# A minibinder against a Terrabacteria transcriptional regulator

A tryptophan, the only one in the chain, marked the binding site on this transcriptional regulator from the Terrabacteria group. It sat on a strand, with helices and loops making up the rest of the site. Every structure here was predicted, and each effect came from comparing computed interfaces, not from measurement.

Target sequence: MNPKETVDLQRASQLLKLLGDKTRLTMMKLLSSHECCVCEFVGIFKMSQPAISQHLRKLRDIELVREERRGQWIFYSINSEHEDYLLIKSILDQLPGQDESINDLEKQGLRISCG

Starting binder, 67 residues: SREERFEAFYNFFKEQFEEIRRRYGDKKSIDEAFDEAMEEAEEKFPELSDEDRYRADLLLFREVLKQ

Structure prediction before any mutation:
Amino acid sequence: MNPKETVDLQRASQLLKLLGDKTRLTMMKLLSSHECCVCEFVGIFKMSQPAISQHLRKLRDIELVREERRGQWIFYSINSEHEDYLLIKSILDQLPGQDESINDLEKQGLRISCG
Amino acid sequence: SREERFEAFYNFFKEQFEEIRRRYGDKKSIDEAFDEAMEEAEEKFPELSDEDRYRADLLLFREVLKQ
Repeated sequence: MNPKETVDLQRASQLLKLLGDKTRLTMMKLLSSHECCVCEFVGIFKMSQPAISQHLRKLRDIELVREERRGQWIFYSINSEHEDYLLIKSILDQLPGQDESINDLEKQGLRISCG
Repeated sequence: SREERFEAFYNFFKEQFEEIRRRYGDKKSIDEAFDEAMEEAEEKFPELSDEDRYRADLLLFREVLKQ
């Protein structure tokens, strides 16, 4: 294990405070294996569009997620090029998978993903 | 009644969504149109519960996907 000169306690604290919200933590876990639109998160979390968008904006502002417009939809994905990605990944790898939530969306005909 | 407030909210929400889609087309994503329409509906009908806001959101989303 190589020591990192850029390990910043203030930045780590900021990241951990951001992820200390169950909704955002679950969003990150979902996005570690899937790409999702805001509307799909509405169906998963049972929260209105503006509430979901507020959470995603917080994640985007610190660059933990990326957004990409594909046709008429905006897709979110995890930013694996984030400088602290290994810290984030180590947390997410210890959390339960969220495939059931995606499967439930598909059963309801609410899944948009490009496949 | 709760049902009447929900219907008024949903009709306004859908109307705003459709207007945004008509006016801005490809300049705004469907996600952006949903977000903006919901914000306008929440401002006009501030008494609606979070659960009913979610219900309205999901109902319109289902309609959009059927098209």

In the starting model, binder residues I30 and D31 of helix 2 and F61, V64 and L65 of helix 3 surrounded that tryptophan, target W73. The rest of helix 2 ran past target S48, Q49, P50 and S53, while helix 3 reached from target V42 and K46 to the loop holding target L110. Each mutant was compared with the parent sequence, meaning the best design up to that point.

## The target strand and the length of helix 2

With S29D and F61V, the binder appeared to bind the target far less tightly in the prediction. Binder S29, in the loop before helix 2, had rested on target I74, and F61 had lain among target C39, W73, L110 and I112. The mutant could not be placed with confidence. Valine may have underfilled that hydrophobic patch, or the new charge may have suited the strand poorly, but the pair did not separate these causes.

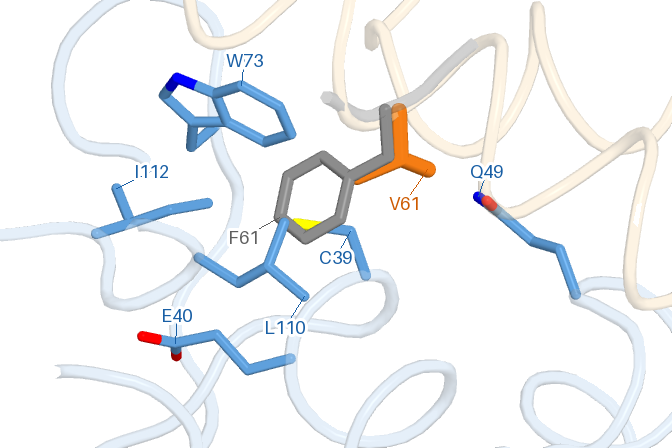
F61V among target C39, W73, L110 and I112, with the old side chain in gray, the new one in orange and the target residues in blue. The close-ups each come from a single predicted structure, whose polar contacts are dashed; the text follows the consensus of the predictions, so the two can differ.

With E42Q, the predicted affinity of the binder for the target stayed about where it was. Glutamate and glutamine at this helix 2 position both hydrogen-bonded to target S48, so the bond seemed not to need a charge. The parent sequence kept E42.

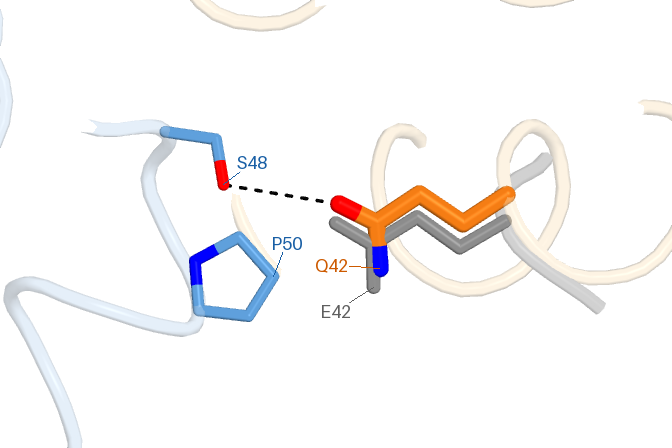
E42Q beside target S48 and P50.

Note on D31V: predicted binding went down. Binder D31 had leaned on target W73 and hydrogen-bonded to the backbone of target I74. A valine side chain cannot make that bond, which was a plausible cause, although the mutant gave no reliable pose to inspect.

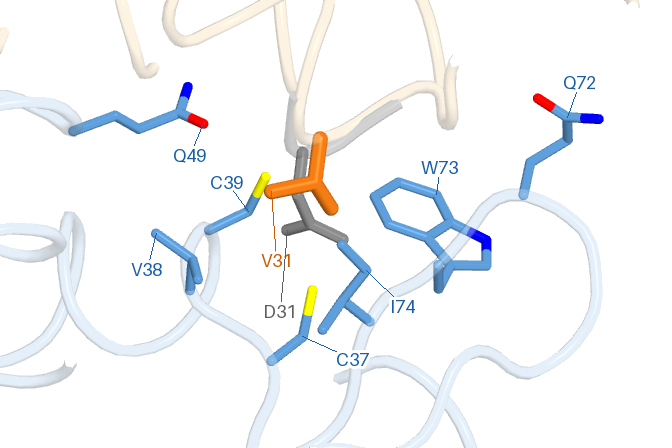
D31V near target V38, C39, W73 and I74.

With M38Y, the modelled binder appeared to hold the target less tightly. The methionine in helix 2 had touched target P50, and tyrosine reached target S48 and Q49 as well. However, binder E39 lost its contact with P50, and binder E42 lost its hydrogen bond to S48. The rigid ring may have won its extra reach by displacing its neighbours.

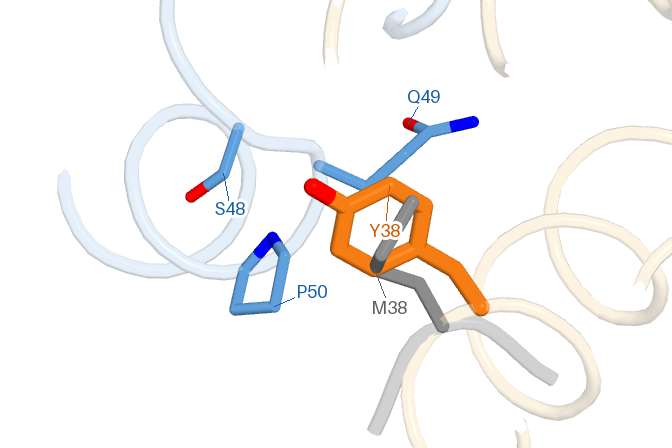
M38Y against target S48, Q49 and P50.

With D31L, the computed affinity fell sharply, and the binder's position on the target became uncertain. Leucine has roughly the shape of aspartate without its polar tip. Together with the valine result, this suggested that hydrophobic bulk could not stand in for the bond to the backbone of target I74.

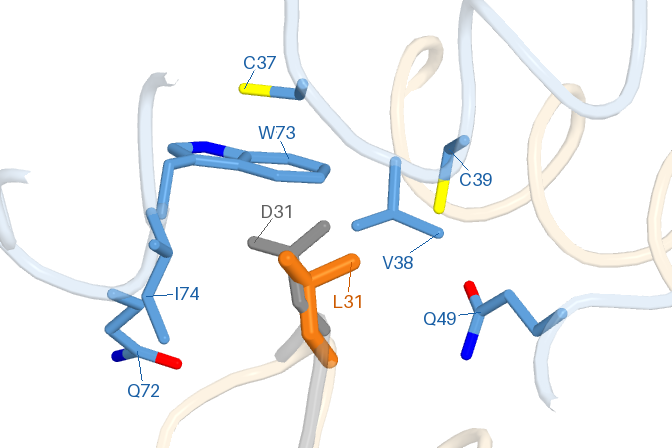
D31L near target V38, C39, W73 and I74.

Note on D31N with F34L: predicted binding went up. Binder N31 kept the bond to the target I74 backbone and the contact with W73, and also settled against I74. One turn along helix 2, L34 still touched target Q49 but no longer reached C39. Elsewhere, binder D35 met target P50, and binder L58 met target V42 and G43. A neutral amide may have been easier to bury, or the smaller leucine may have let the helices sit closer. Both replacements were carried into the new parent sequence.

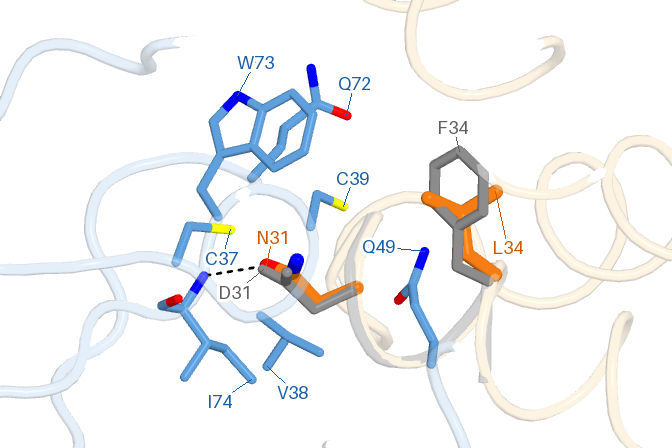
D31N and F34L with target C39, Q49, W73 and I74.

With S29W and D35K, the binder was predicted to bind less tightly. Tryptophan spread over target R69, Q72, W73 and I74, where serine had touched only I74. Lysine lay against target Q49 and P50 but lacked the aspartate's hydrogen bond to target S53. Binder L34 also left target Q49, and binder R62 lost its bond to target Q108. These losses apparently outweighed the broader coverage of the strand, though either replacement could have been responsible.

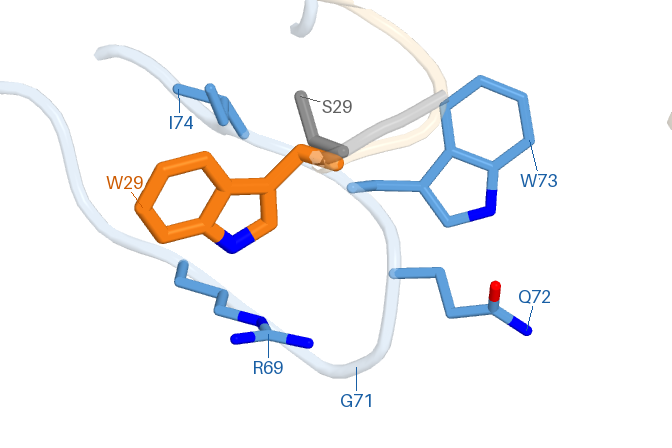
S29W beside target R69, Q72, W73 and I74.

## The ends of the binder helices

With I30A and Y54Q, the expected affinity was essentially unchanged. At the start of helix 2, alanine preserved the backbone-to-backbone hydrogen bond with target Q72 and the contacts with Q72 and W73. In helix 3, tyrosine had touched target K46 and M47, whereas glutamine touched K46 and bonded to the backbone of target V42 and F45. Binder S29 also reached target R69. The two replacements may each have been neutral or may have cancelled, and neither was kept.

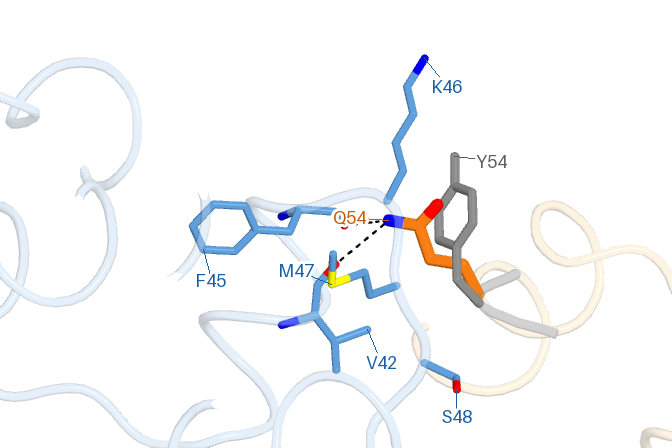
Y54Q near target V42, F45, K46 and M47.

Note on I30Y: computed binding went up. Tyrosine made the same backbone bond with target Q72 as isoleucine had, and likewise lay against Q72 and W73. Binder S29 gained a contact with target R69, while binder R21 lost its bond to Q72. An aromatic ring may have fitted the glutamine and tryptophan surfaces better, but the contacts alone did not explain the gain. This mutant became the parent sequence.

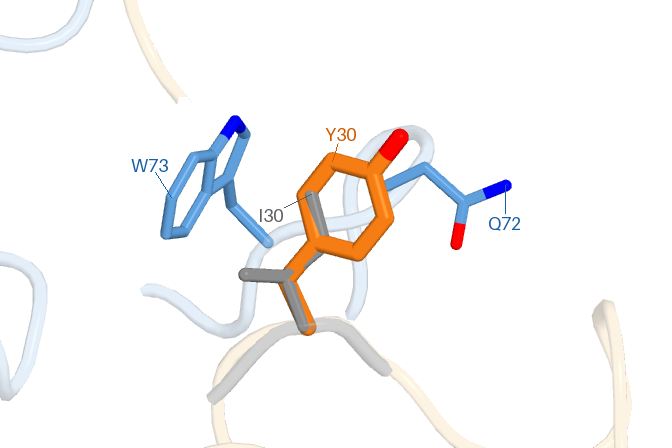
I30Y against target Q72 and W73.

With L65K, the binder appeared to bind about as tightly in the model. Near the end of helix 3, leucine had touched target L110. Lysine kept that contact, added target I112 and hydrogen-bonded to the backbone of target G109 and R111. The cost of ordering and partly desolvating a flexible, charged side chain may have offset the new bonds. The parent sequence retained L65.

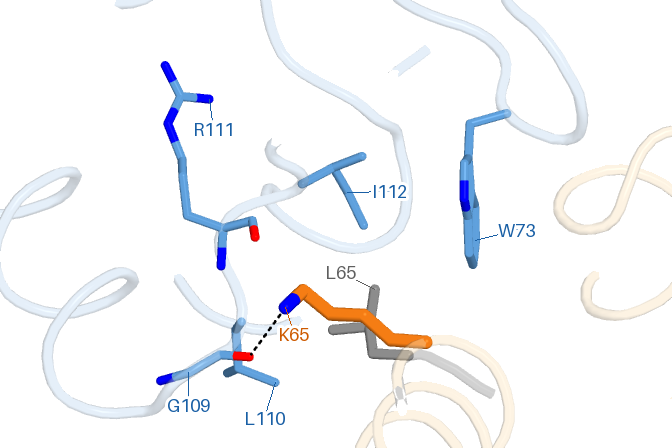
L65K beside target G109, L110, R111 and I112.

## Around target Q49

With D57S, the predicted affinity fell. Binder D57, in helix 3, had rested against target V42 and Q49 and bonded to both the backbone and the side chain of Q49. Serine kept only the backbone bond. Some contacts appeared elsewhere, but binder E32 left target I74, and binder D35 and E39 left target P50. The longer, branched carboxylate probably held Q49 in a way that also helped seat helix 2.

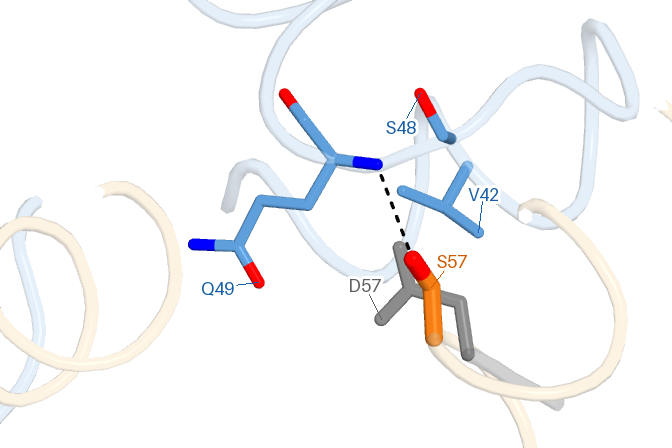
D57S with target V42, S48 and Q49.

Note on E32A with L34R: modelled binding went down steeply. Binder E32 had touched target I74, whereas alanine made no lasting contact. Arginine kept the leucine's contact with target Q49 and extended to P50. Despite a few gains nearby, binder N31 lost both its contact with target W73 and its bond to the I74 backbone. A long, charged side chain at position 34 may have pushed helix 2 out of place, although E32A could have contributed.

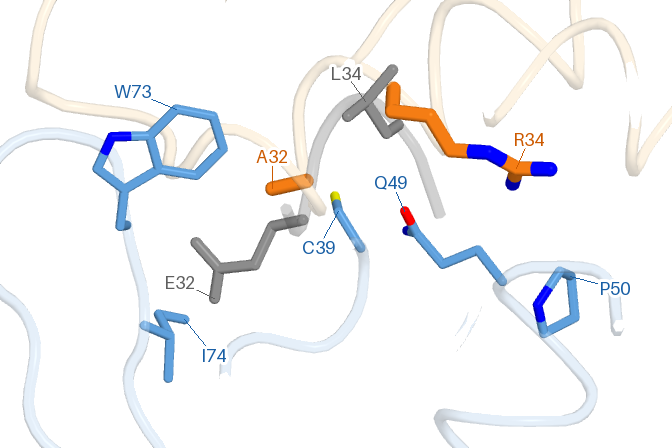
L34R and E32A near target Q49, P50, W73 and I74.

With L34N, the binder was expected to bind the target less tightly. Asparagine touched target Q49 as leucine had, but its surroundings shifted. Binder N31 formed bonds to Q49 and left target W73, binder D35 left target P50, and binder R21 took over from D26 in bonding to target Q72. The new polar contacts did not compensate, suggesting that position 34 was better served by a nonpolar side chain.

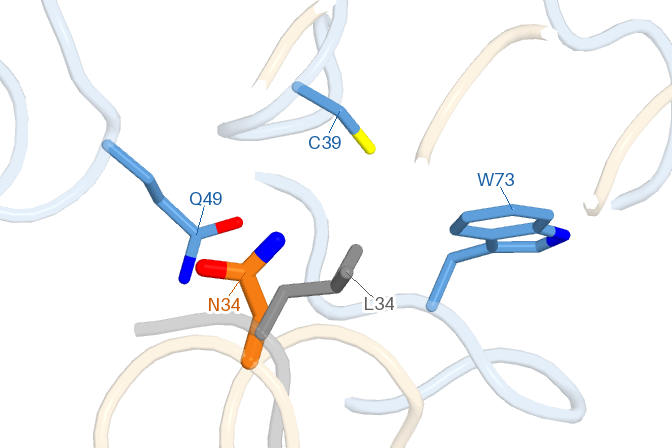
L34N among target C39, Q49 and W73.

## Helix 3 and the loop before helix 2

With Y54D and R62I, the computed affinity fell a long way. In helix 3, Y54 had covered target K46 and M47, while R62 had bonded to target Q108 and leaned on L110. No trustworthy pose emerged for the mutant. Removing the ring and the hydrogen-bond donor together may have loosened the helix at two places, and neither replacement could be singled out.

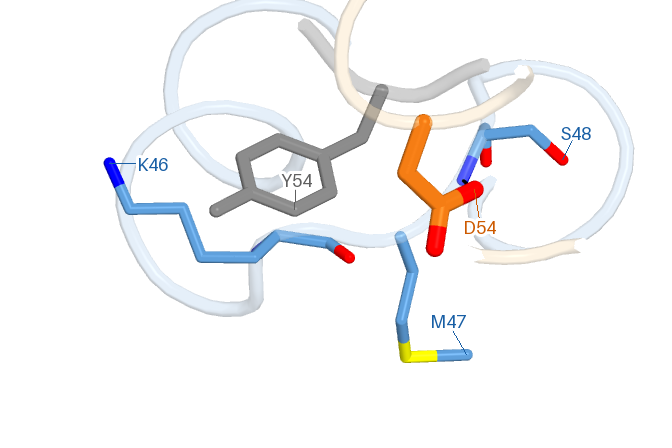
Y54D beside target K46, M47 and S48.

Note on S29E: predicted binding dropped heavily. The serine in the binder loop had fitted against target R69 and I74, and the mutant's placement was too uncertain to give contacts. The nearby arginine evidently did not make an acid welcome. Every mutant that replaced S29 had fared worse, consistent with a preference for a small, neutral residue, though only this one tested the position alone.

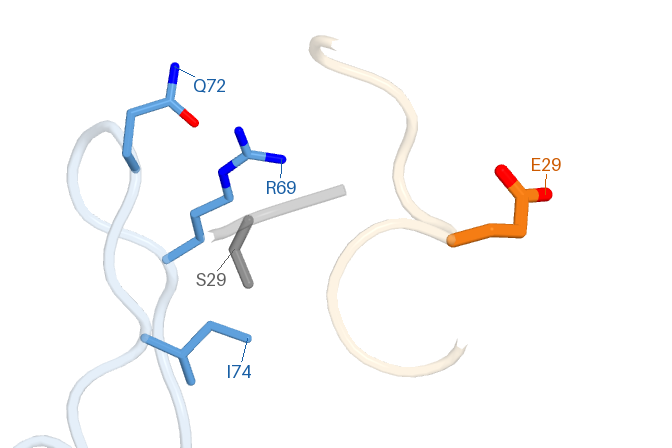
S29E laid onto the pose of the earlier design, with target R69, Q72 and I74.

## Both flanks of target W73

With N31D and L65K, the binder appeared to bind less tightly in the prediction. Aspartate kept the asparagine's contact with target W73 and its bond to the I74 backbone. Lysine added target I112 and a bond to the G109 backbone to the existing L110 contact. Binder D35 gained a contact with target Q49, but binder D57 lost its bond to that side chain. Since L65K alone had been neutral, N31D was the likelier cause, which pointed to a preference for the uncharged amide.

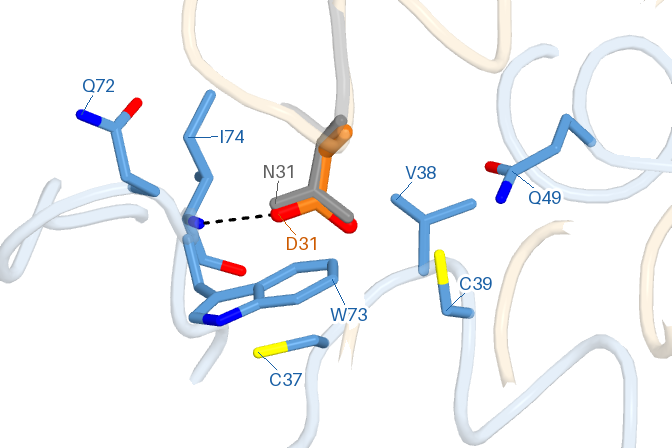
N31D near target C39, Q49, W73 and I74.

With L34F and L65F, the expected affinity fell markedly. The two binder leucines had touched target Q49 and L110 respectively, and the mutant could not be reliably positioned. The larger rings may have crowded the interface. The starting design had accommodated F34, however, so the loss could not be assigned to that replacement alone.

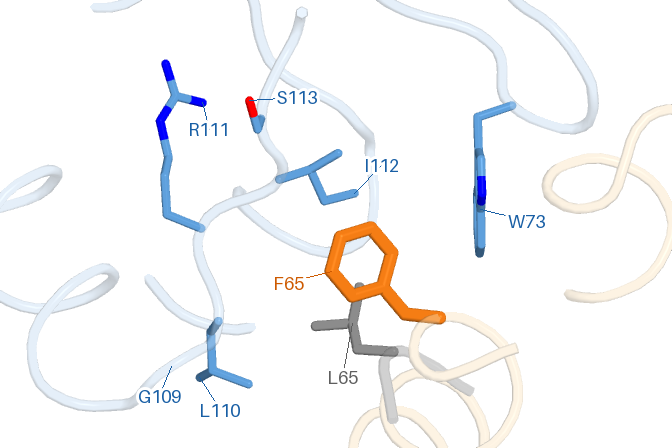
L65F beside target W73, L110 and I112.

## The polar side of helix 2

Note on E32W with D35Y: predicted binding stayed roughly put. Tryptophan gave up the glutamate's contact with target I74 and found no consistent partner. Tyrosine remained on target P50 and lay against S53, where aspartate had made a hydrogen bond. Both positions seemed able to take bulky residues, unless opposite effects cancelled. The parent sequence was left as it was.

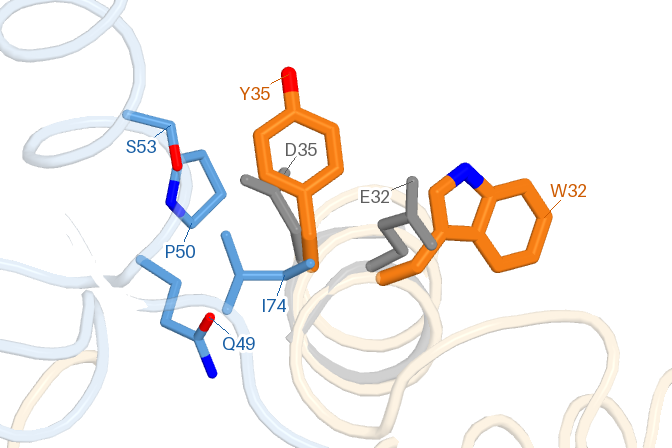
D35Y and E32W with target Q49, P50, S53 and I74.

## The interface as a whole

The best design carried I30Y, D31N and F34L. Its predicted binding was far better than that of the starting binder, and its interface was modelled with moderate confidence.

Final binder: SREERFEAFYNFFKEQFEEIRRRYGDKKSYNEALDEAMEEAEEKFPELSDEDRYRADLLLFREVLKQ

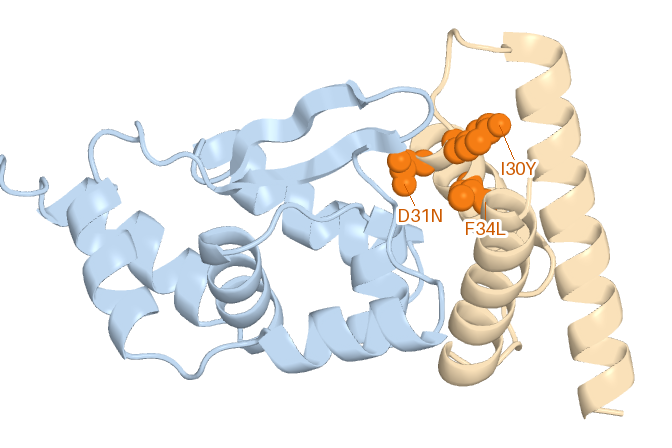
The final complex, with the target in pale blue, the binder in pale orange and the side chains that differ from the start as orange spheres.

The predictions favored a binder whose helix 2 began snugly against target Q72, W73 and I74. That meant a small serine at binder position 29, tyrosine at 30, a neutral amide at 31 bonded to the target backbone, and a medium-sized hydrophobic residue at 34. In helix 3 they favored aspartate at 57, holding both the backbone and the side chain of target Q49. Binder F61 in the hydrophobic patch and R62 at target Q108 looked worth preserving, though each had been changed only as part of a pair.

Binder positions 32, 35, 42, 54 and 65 each tolerated at least one replacement, but extra contacts there brought no clear predicted gain. The changes to avoid were aliphatic residues at 31, an acid at 29, polar or charged residues at 34, tyrosine at 38 and serine at 57. Overall, the models favored keeping the backbone hydrogen bonds and a close fit around target W73 and Q49 over simply reaching more of the target.